Client: The target is threonine dehydratase from Bacillaceae: MEYTLQSIDSAIPCEVTIDDDNGRYMLRNADTSGEVFNSASELTQWVQQHWNEQQFVNPEEFRQLVHHLQEFIEQKKRLT

The starting antibody Fv is: VH: QITLKESGPTLVKPTQTLTLTCTVSGFSLTSYLVHWIRQPPGKALEWLGVIWSGGSTDYNAAFMSRLTITKDNSKNQVVLTMNNMDPVDTATYYCARTLSDFASLAYWGQGTLVTVSS VL: DIQMTQSPSSLSASVGDRVTITCKASQDVYLLLAWYQQKPGKAPKLLIYDADFRYTGVPDRFSGSGYGTDFTFTISSLQPEDIATYFCQQYLTASTTFGQGTKLEIK

How does it sit?

Consultant: The structures and every effect on binding here come from computation, not experiment. Numbering is sequential along each chain; antibody residues carry VH or VL, and all others are the target's.

VH Trp52 lies against Glu35, Phe37, Glu42 and Trp46, while VH Leu33 and VH Thr98 meet the helical Glu42. VL CDR3 hydrogen-bonds to Gln45, and the other VL loops reach a helix bearing Gln70, Glu74 and Lys77. Each round is compared with the template, the best design so far.

Client: What does VH p.Phe102Ser / VL p.Ala94His do?

Consultant: It is predicted to stabilize the complex and becomes the template. VL Ala94 only grazes Gln45 and Gln49, whereas the larger histidine packs against both, and VH Asp58 gains a hydrogen bond to Gln49. VH 102 stays marginal. Neither substitution can be credited separately.

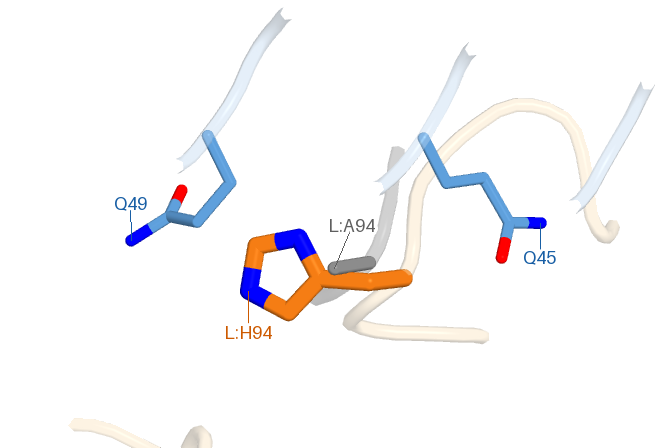
VL p.Ala94His beside Gln45 and Gln49, with the old side chain gray, the new orange and target residues blue. Only one of the repeated predictions is pictured each time, with dashes for its possible hydrogen bonds; the text counts only contacts that most of the models share.

Client: And VL p.Ala51Val / p.Asp52Tyr?

Consultant: Predicted binding is much weaker, with no reliable placement of the antibody. Tyrosine cannot reproduce the salt bridge from VL Asp52 to Lys77, a plausible cost, though valine also adds bulk near that lysine.

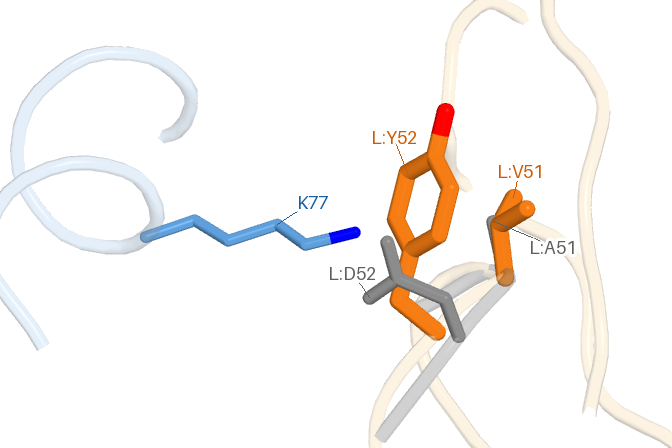
VL p.Ala51Val / p.Asp52Tyr overlaid on the template's pose, near Lys77.

Client: What about VH p.Tyr32Leu / p.Gly54Thr?

Consultant: The pair is predicted to destabilize the complex greatly, leaving its geometry uncertain. In the template, VH Tyr32 rests on Asn38 and the VH Gly54 backbone bonds to Glu35. Losing the ring or crowding the glycine's loop could be responsible.

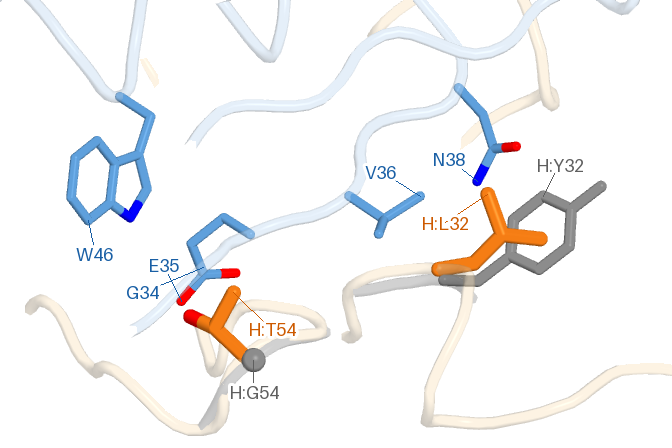
VH p.Tyr32Leu / p.Gly54Thr overlaid on the template's pose, near Glu35, Asn38 and Trp46.

Client: How does VH p.Ser31Leu / VL p.His94Ala fare?

Consultant: Predicted binding is stronger, and both substitutions carry forward. VH 31 keeps its backbone bond to Asn38, while restoring alanine gives up the histidine's packing. Elsewhere, VH Ser53 and VH Ser56 gain backbone bonds to Glu35, which may compensate; the substituted residues' own contacts don't explain the gain.

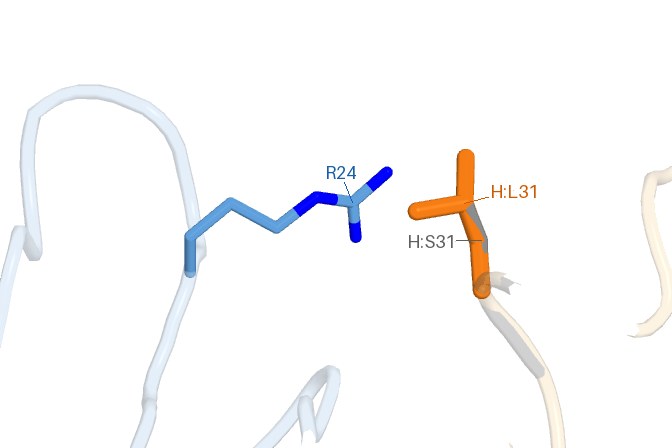
VH p.Ser31Leu with target Arg24.

Client: What follows from VL p.Leu31Phe / p.Asp50Ile?

Consultant: Much weaker predicted binding, and no dependable structure. VL Leu31 packs against Glu74 and Lys77, and VL Asp50 bonds to Lys77 through its backbone. Isoleucine removes a negative charge beside that lysine, and phenylalanine may fit the helix poorly.

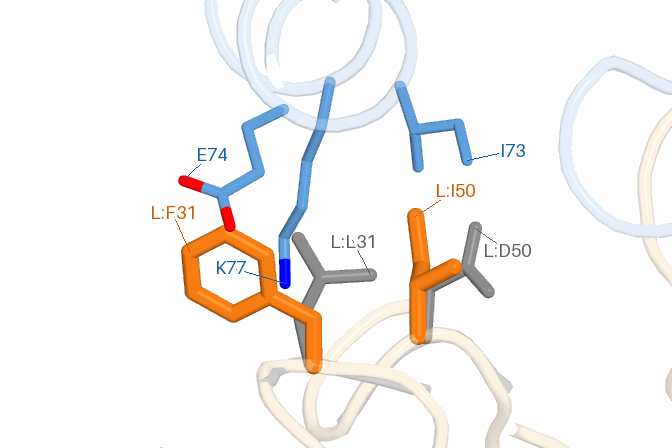
VL p.Leu31Phe / p.Asp50Ile overlaid on the template's pose, near Ile73, Glu74 and Lys77.

Client: And VH p.Asp101Ser alone?

Consultant: It is predicted to destabilize the complex. The CDR3 aspartate makes a salt bridge with Lys76 and a backbone bond with Asn38; serine merely brushes Ser39. The charge probably helps anchor this loop.

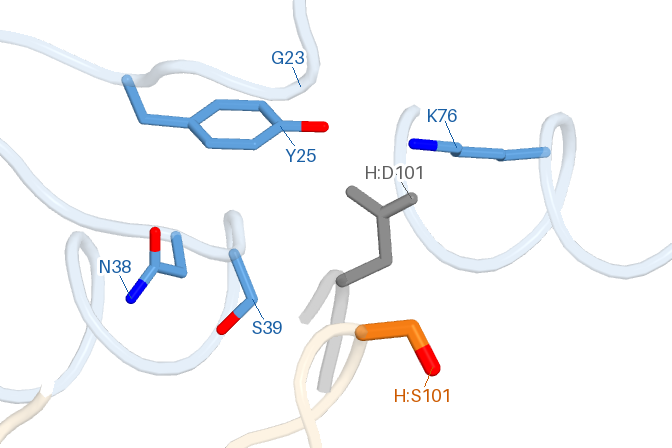
VH p.Asp101Ser near Asn38, Ser39 and Lys76.

Client: What does VH p.Thr98Arg give?

Consultant: Predicted binding is weaker. Threonine hydrogen-bonds to Glu42, while arginine forms a salt bridge there and bonds to Ser39. However, VH Ser53 loses its bonds to Glu35 and Val36. Accommodating the long side chain may cost more than the charge pairing returns.

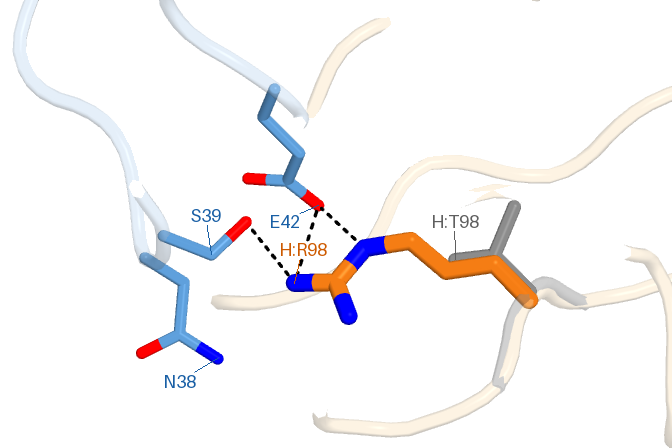
VH p.Thr98Arg near Asn38, Ser39 and Glu42, with the template overlaid on the new pose.

Client: And VH p.Ser53Leu?

Consultant: This substitution is predicted to stabilize the complex and joins the template. Serine's hydrogen bonds to the strand residues Glu35 and Val36 disappear, and leucine hardly reaches Val36. Meanwhile, VH Ala103 gains packing against Ser41 and Glu42 and a backbone bond to Ser41. The benefit seems indirect, trading contact with the strand for closer seating on the helix.

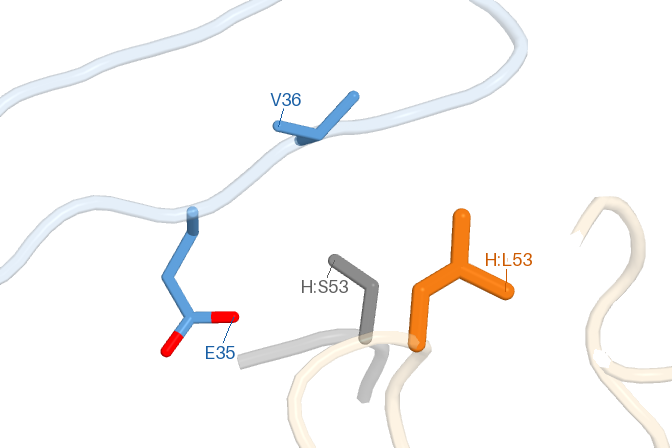
VH p.Ser53Leu beside Glu35 and Val36.

Client: What happens with VH p.Trp52Ala / VL p.Tyr91Phe?

Consultant: Predicted binding is far weaker, and the antibody shifts. Tryptophan spans Phe37 and Trp46, but alanine reaches only Trp46, and VH Asp58 loses its bond to His50. VL 91 keeps its backbone bond to Gln45, so the missing indole is the likelier cause, though this round doesn't isolate it.

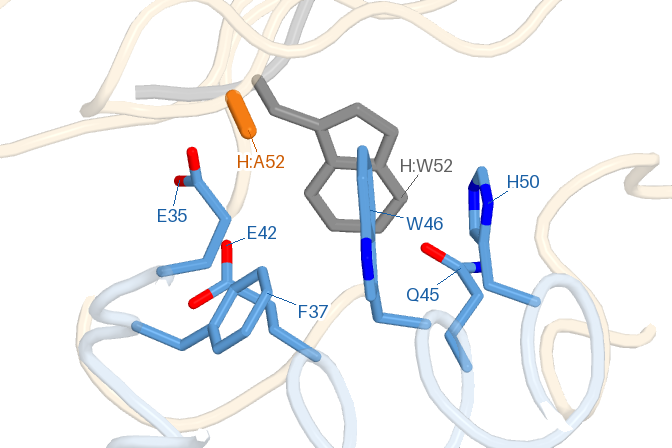
VH p.Trp52Ala among target residues including Phe37, Trp46 and His50.

Client: How about VH p.Ser100Asp / VL p.Phe53Arg?

Consultant: Together they are predicted to destabilize the complex. Arginine retains the packing against Lys77 and adds a hydrogen bond to Thr80, while VH 100 remains peripheral. These contacts don't account for the loss, although a positive charge beside Lys77 could be unfavorable.

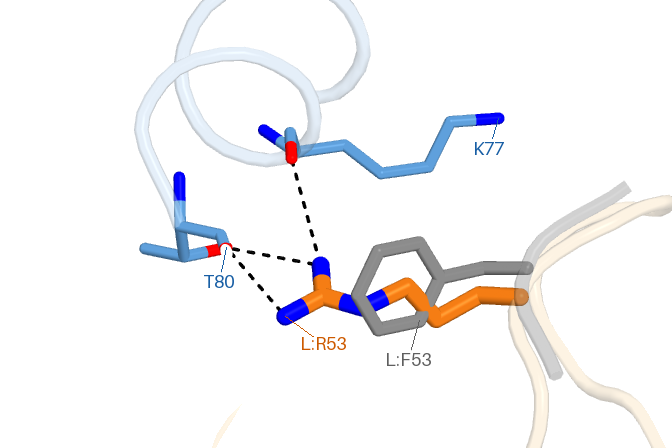
VL p.Phe53Arg beside Lys77 and Thr80.

Client: And VH p.Ser102Leu / VL p.Leu32Ser?

Consultant: Binding is predicted to be much weaker. VL Leu32 packs against Thr44 and Gln70, whereas the short, polar serine only skims Gln70. VH 102 still makes little contact, but neighboring VH Ala103 loses its bond to Ser41 and its packing against Glu42. Either substitution could contribute.

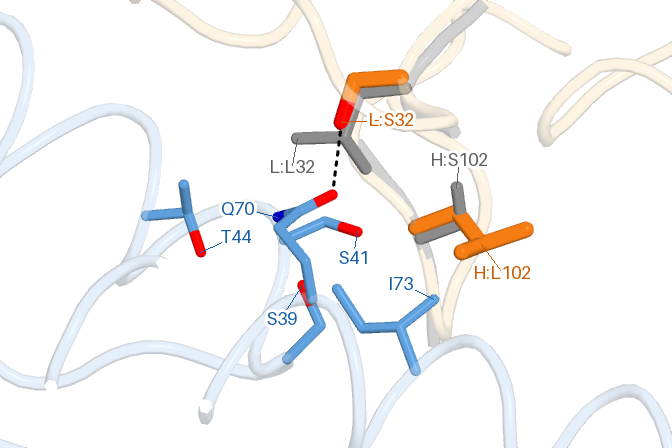
VH p.Ser102Leu / VL p.Leu32Ser near Ser41, Thr44, Gln70 and Ile73.

Client: What of VL p.Phe53Tyr / p.Leu92Ile?

Consultant: Predicted binding is essentially unchanged, so the template stays. Tyrosine lies against Lys77 as phenylalanine does, and isoleucine keeps the Gln48 contact while adding Thr44. Preserving each side chain's character probably explains the tolerance.

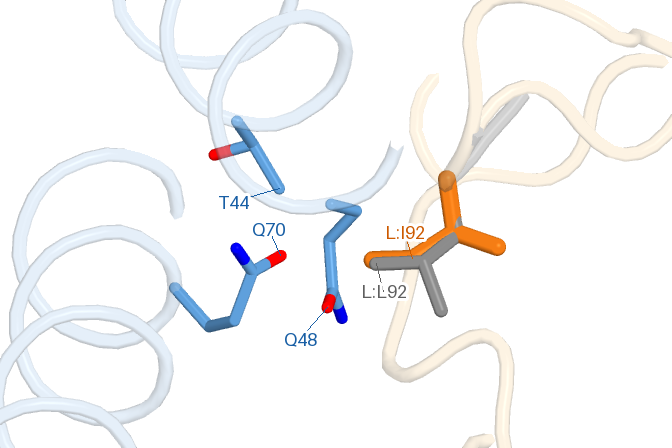
VL p.Leu92Ile with Thr44, Gln48 and Gln70.

Client: What does VH p.Leu33Tyr / p.Asp58His do?

Consultant: It is predicted to destabilize the complex severely, and no trustworthy arrangement emerges. VH Leu33 sits against Glu42, and VH Asp58 hydrogen-bonds to His50. Tyrosine may crowd the helix, while histidine may be a poorer partner for His50 than a carboxylate.

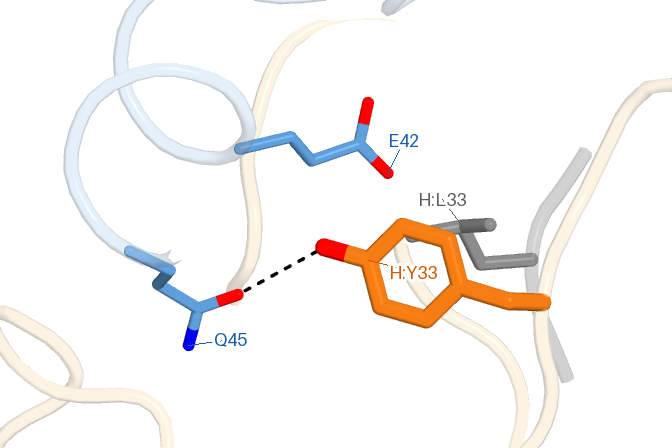
VH p.Leu33Tyr near Glu42 and Gln45.

Client: And VH p.Leu99Ser / VL p.Ala94Ser?

Consultant: Predicted binding stays about level, and neither is kept. VH 99 has no consistent target contact either way. VL 94 still packs against and hydrogen-bonds to Gln49, while VL Ser95 loses its backbone bond there, suggesting little net gain from the hydroxyl.

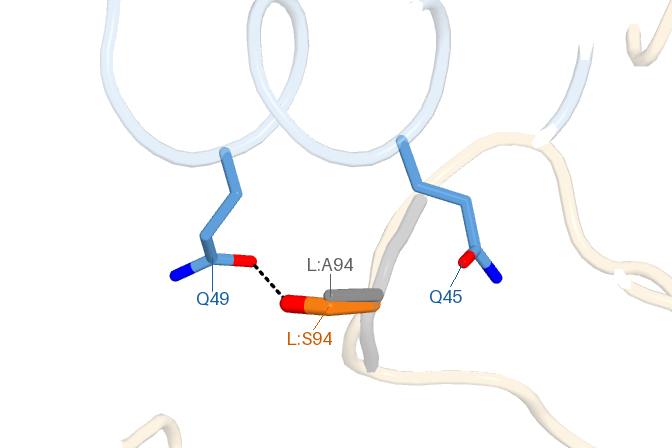
VL p.Ala94Ser beside Gln45 and Gln49.

Client: How does VH p.Leu33Arg / VL p.Phe53Arg compare?

Consultant: Its predicted binding is far weaker, with no credible bound structure. The substitutions replace hydrophobic side chains lying against Glu42 and Lys77. VL Arg53 also appears in an earlier, milder loss, which casts suspicion on VH Arg33 despite the nearby glutamate, but doesn't prove it responsible.

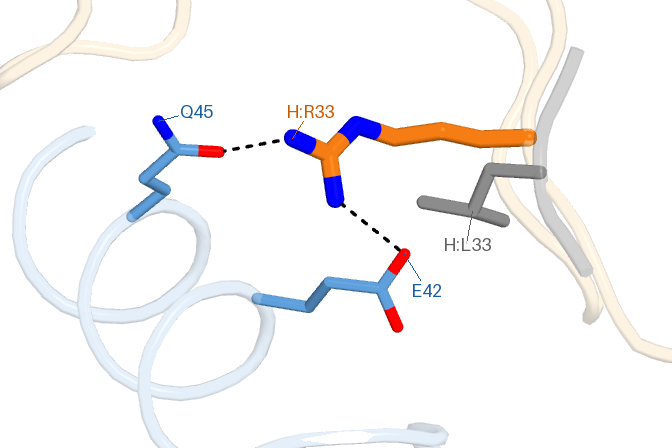
VH p.Leu33Arg near Glu42 and Gln45.

Client: And VH p.Ser102Gly?

Consultant: Glycine is predicted to destabilize the complex. Like serine, it scarcely meets Ser39, Ser41 and Glu42, but VH Ala103 loses its hold on Ser41 and Glu42. Serine may support the loop shape that presents its neighbor, with glycine too flexible to do so.

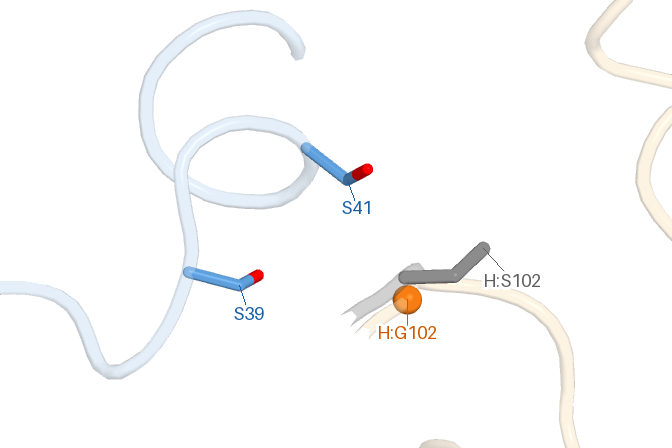
VH p.Ser102Gly near Ser39 and Ser41.

Client: Which design ranks highest overall?

Consultant: The one carrying VH p.Ser31Leu / p.Ser53Leu / p.Phe102Ser, with VL as it starts. Its predicted binding is much stronger than the starting design's, and its interface is modelled with confidence: VH: QITLKESGPTLVKPTQTLTLTCTVSGFSLTLYLVHWIRQPPGKALEWLGVIWLGGSTDYNAAFMSRLTITKDNSKNQVVLTMNNMDPVDTATYYCARTLSDSASLAYWGQGTLVTVSS VL: DIQMTQSPSSLSASVGDRVTITCKASQDVYLLLAWYQQKPGKAPKLLIYDADFRYTGVPDRFSGSGYGTDFTFTISSLQPEDIATYFCQQYLTASTTFGQGTKLEIK

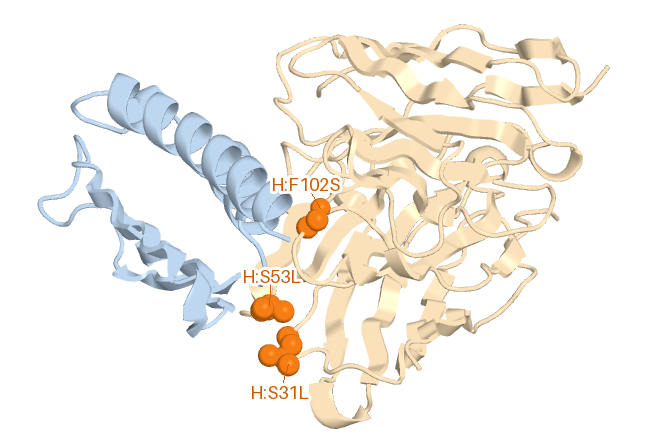
The whole complex, with the target pale blue, the antibody pale orange and side chains differing from the start as orange spheres.

Client: So what does this target want from a binder?

Consultant: In VH, the predictions favor a large aromatic at 52 against Phe37 and Trp46, leucine at 33 and threonine at 98 against Glu42, and aspartates at 58 and 101 for His50 and Lys76. They also favor VH Leu53 and VH Ser102, apparently for seating VH Ala103 on Ser41.

In VL, they favor leucines at 31 and 32 against the helices, aspartates at 50 and 52 with an aromatic at 53 around Lys77, and CDR3 backbone bonds to Gln45 and Gln49. Many of these preferences rest on paired substitutions, so they are less certain individually.

The predictions argue against removing the acids near the target's lysines, shrinking VH Trp52 or VL Leu32, and putting bulkier residues beside Glu42, even when their charge looks complementary.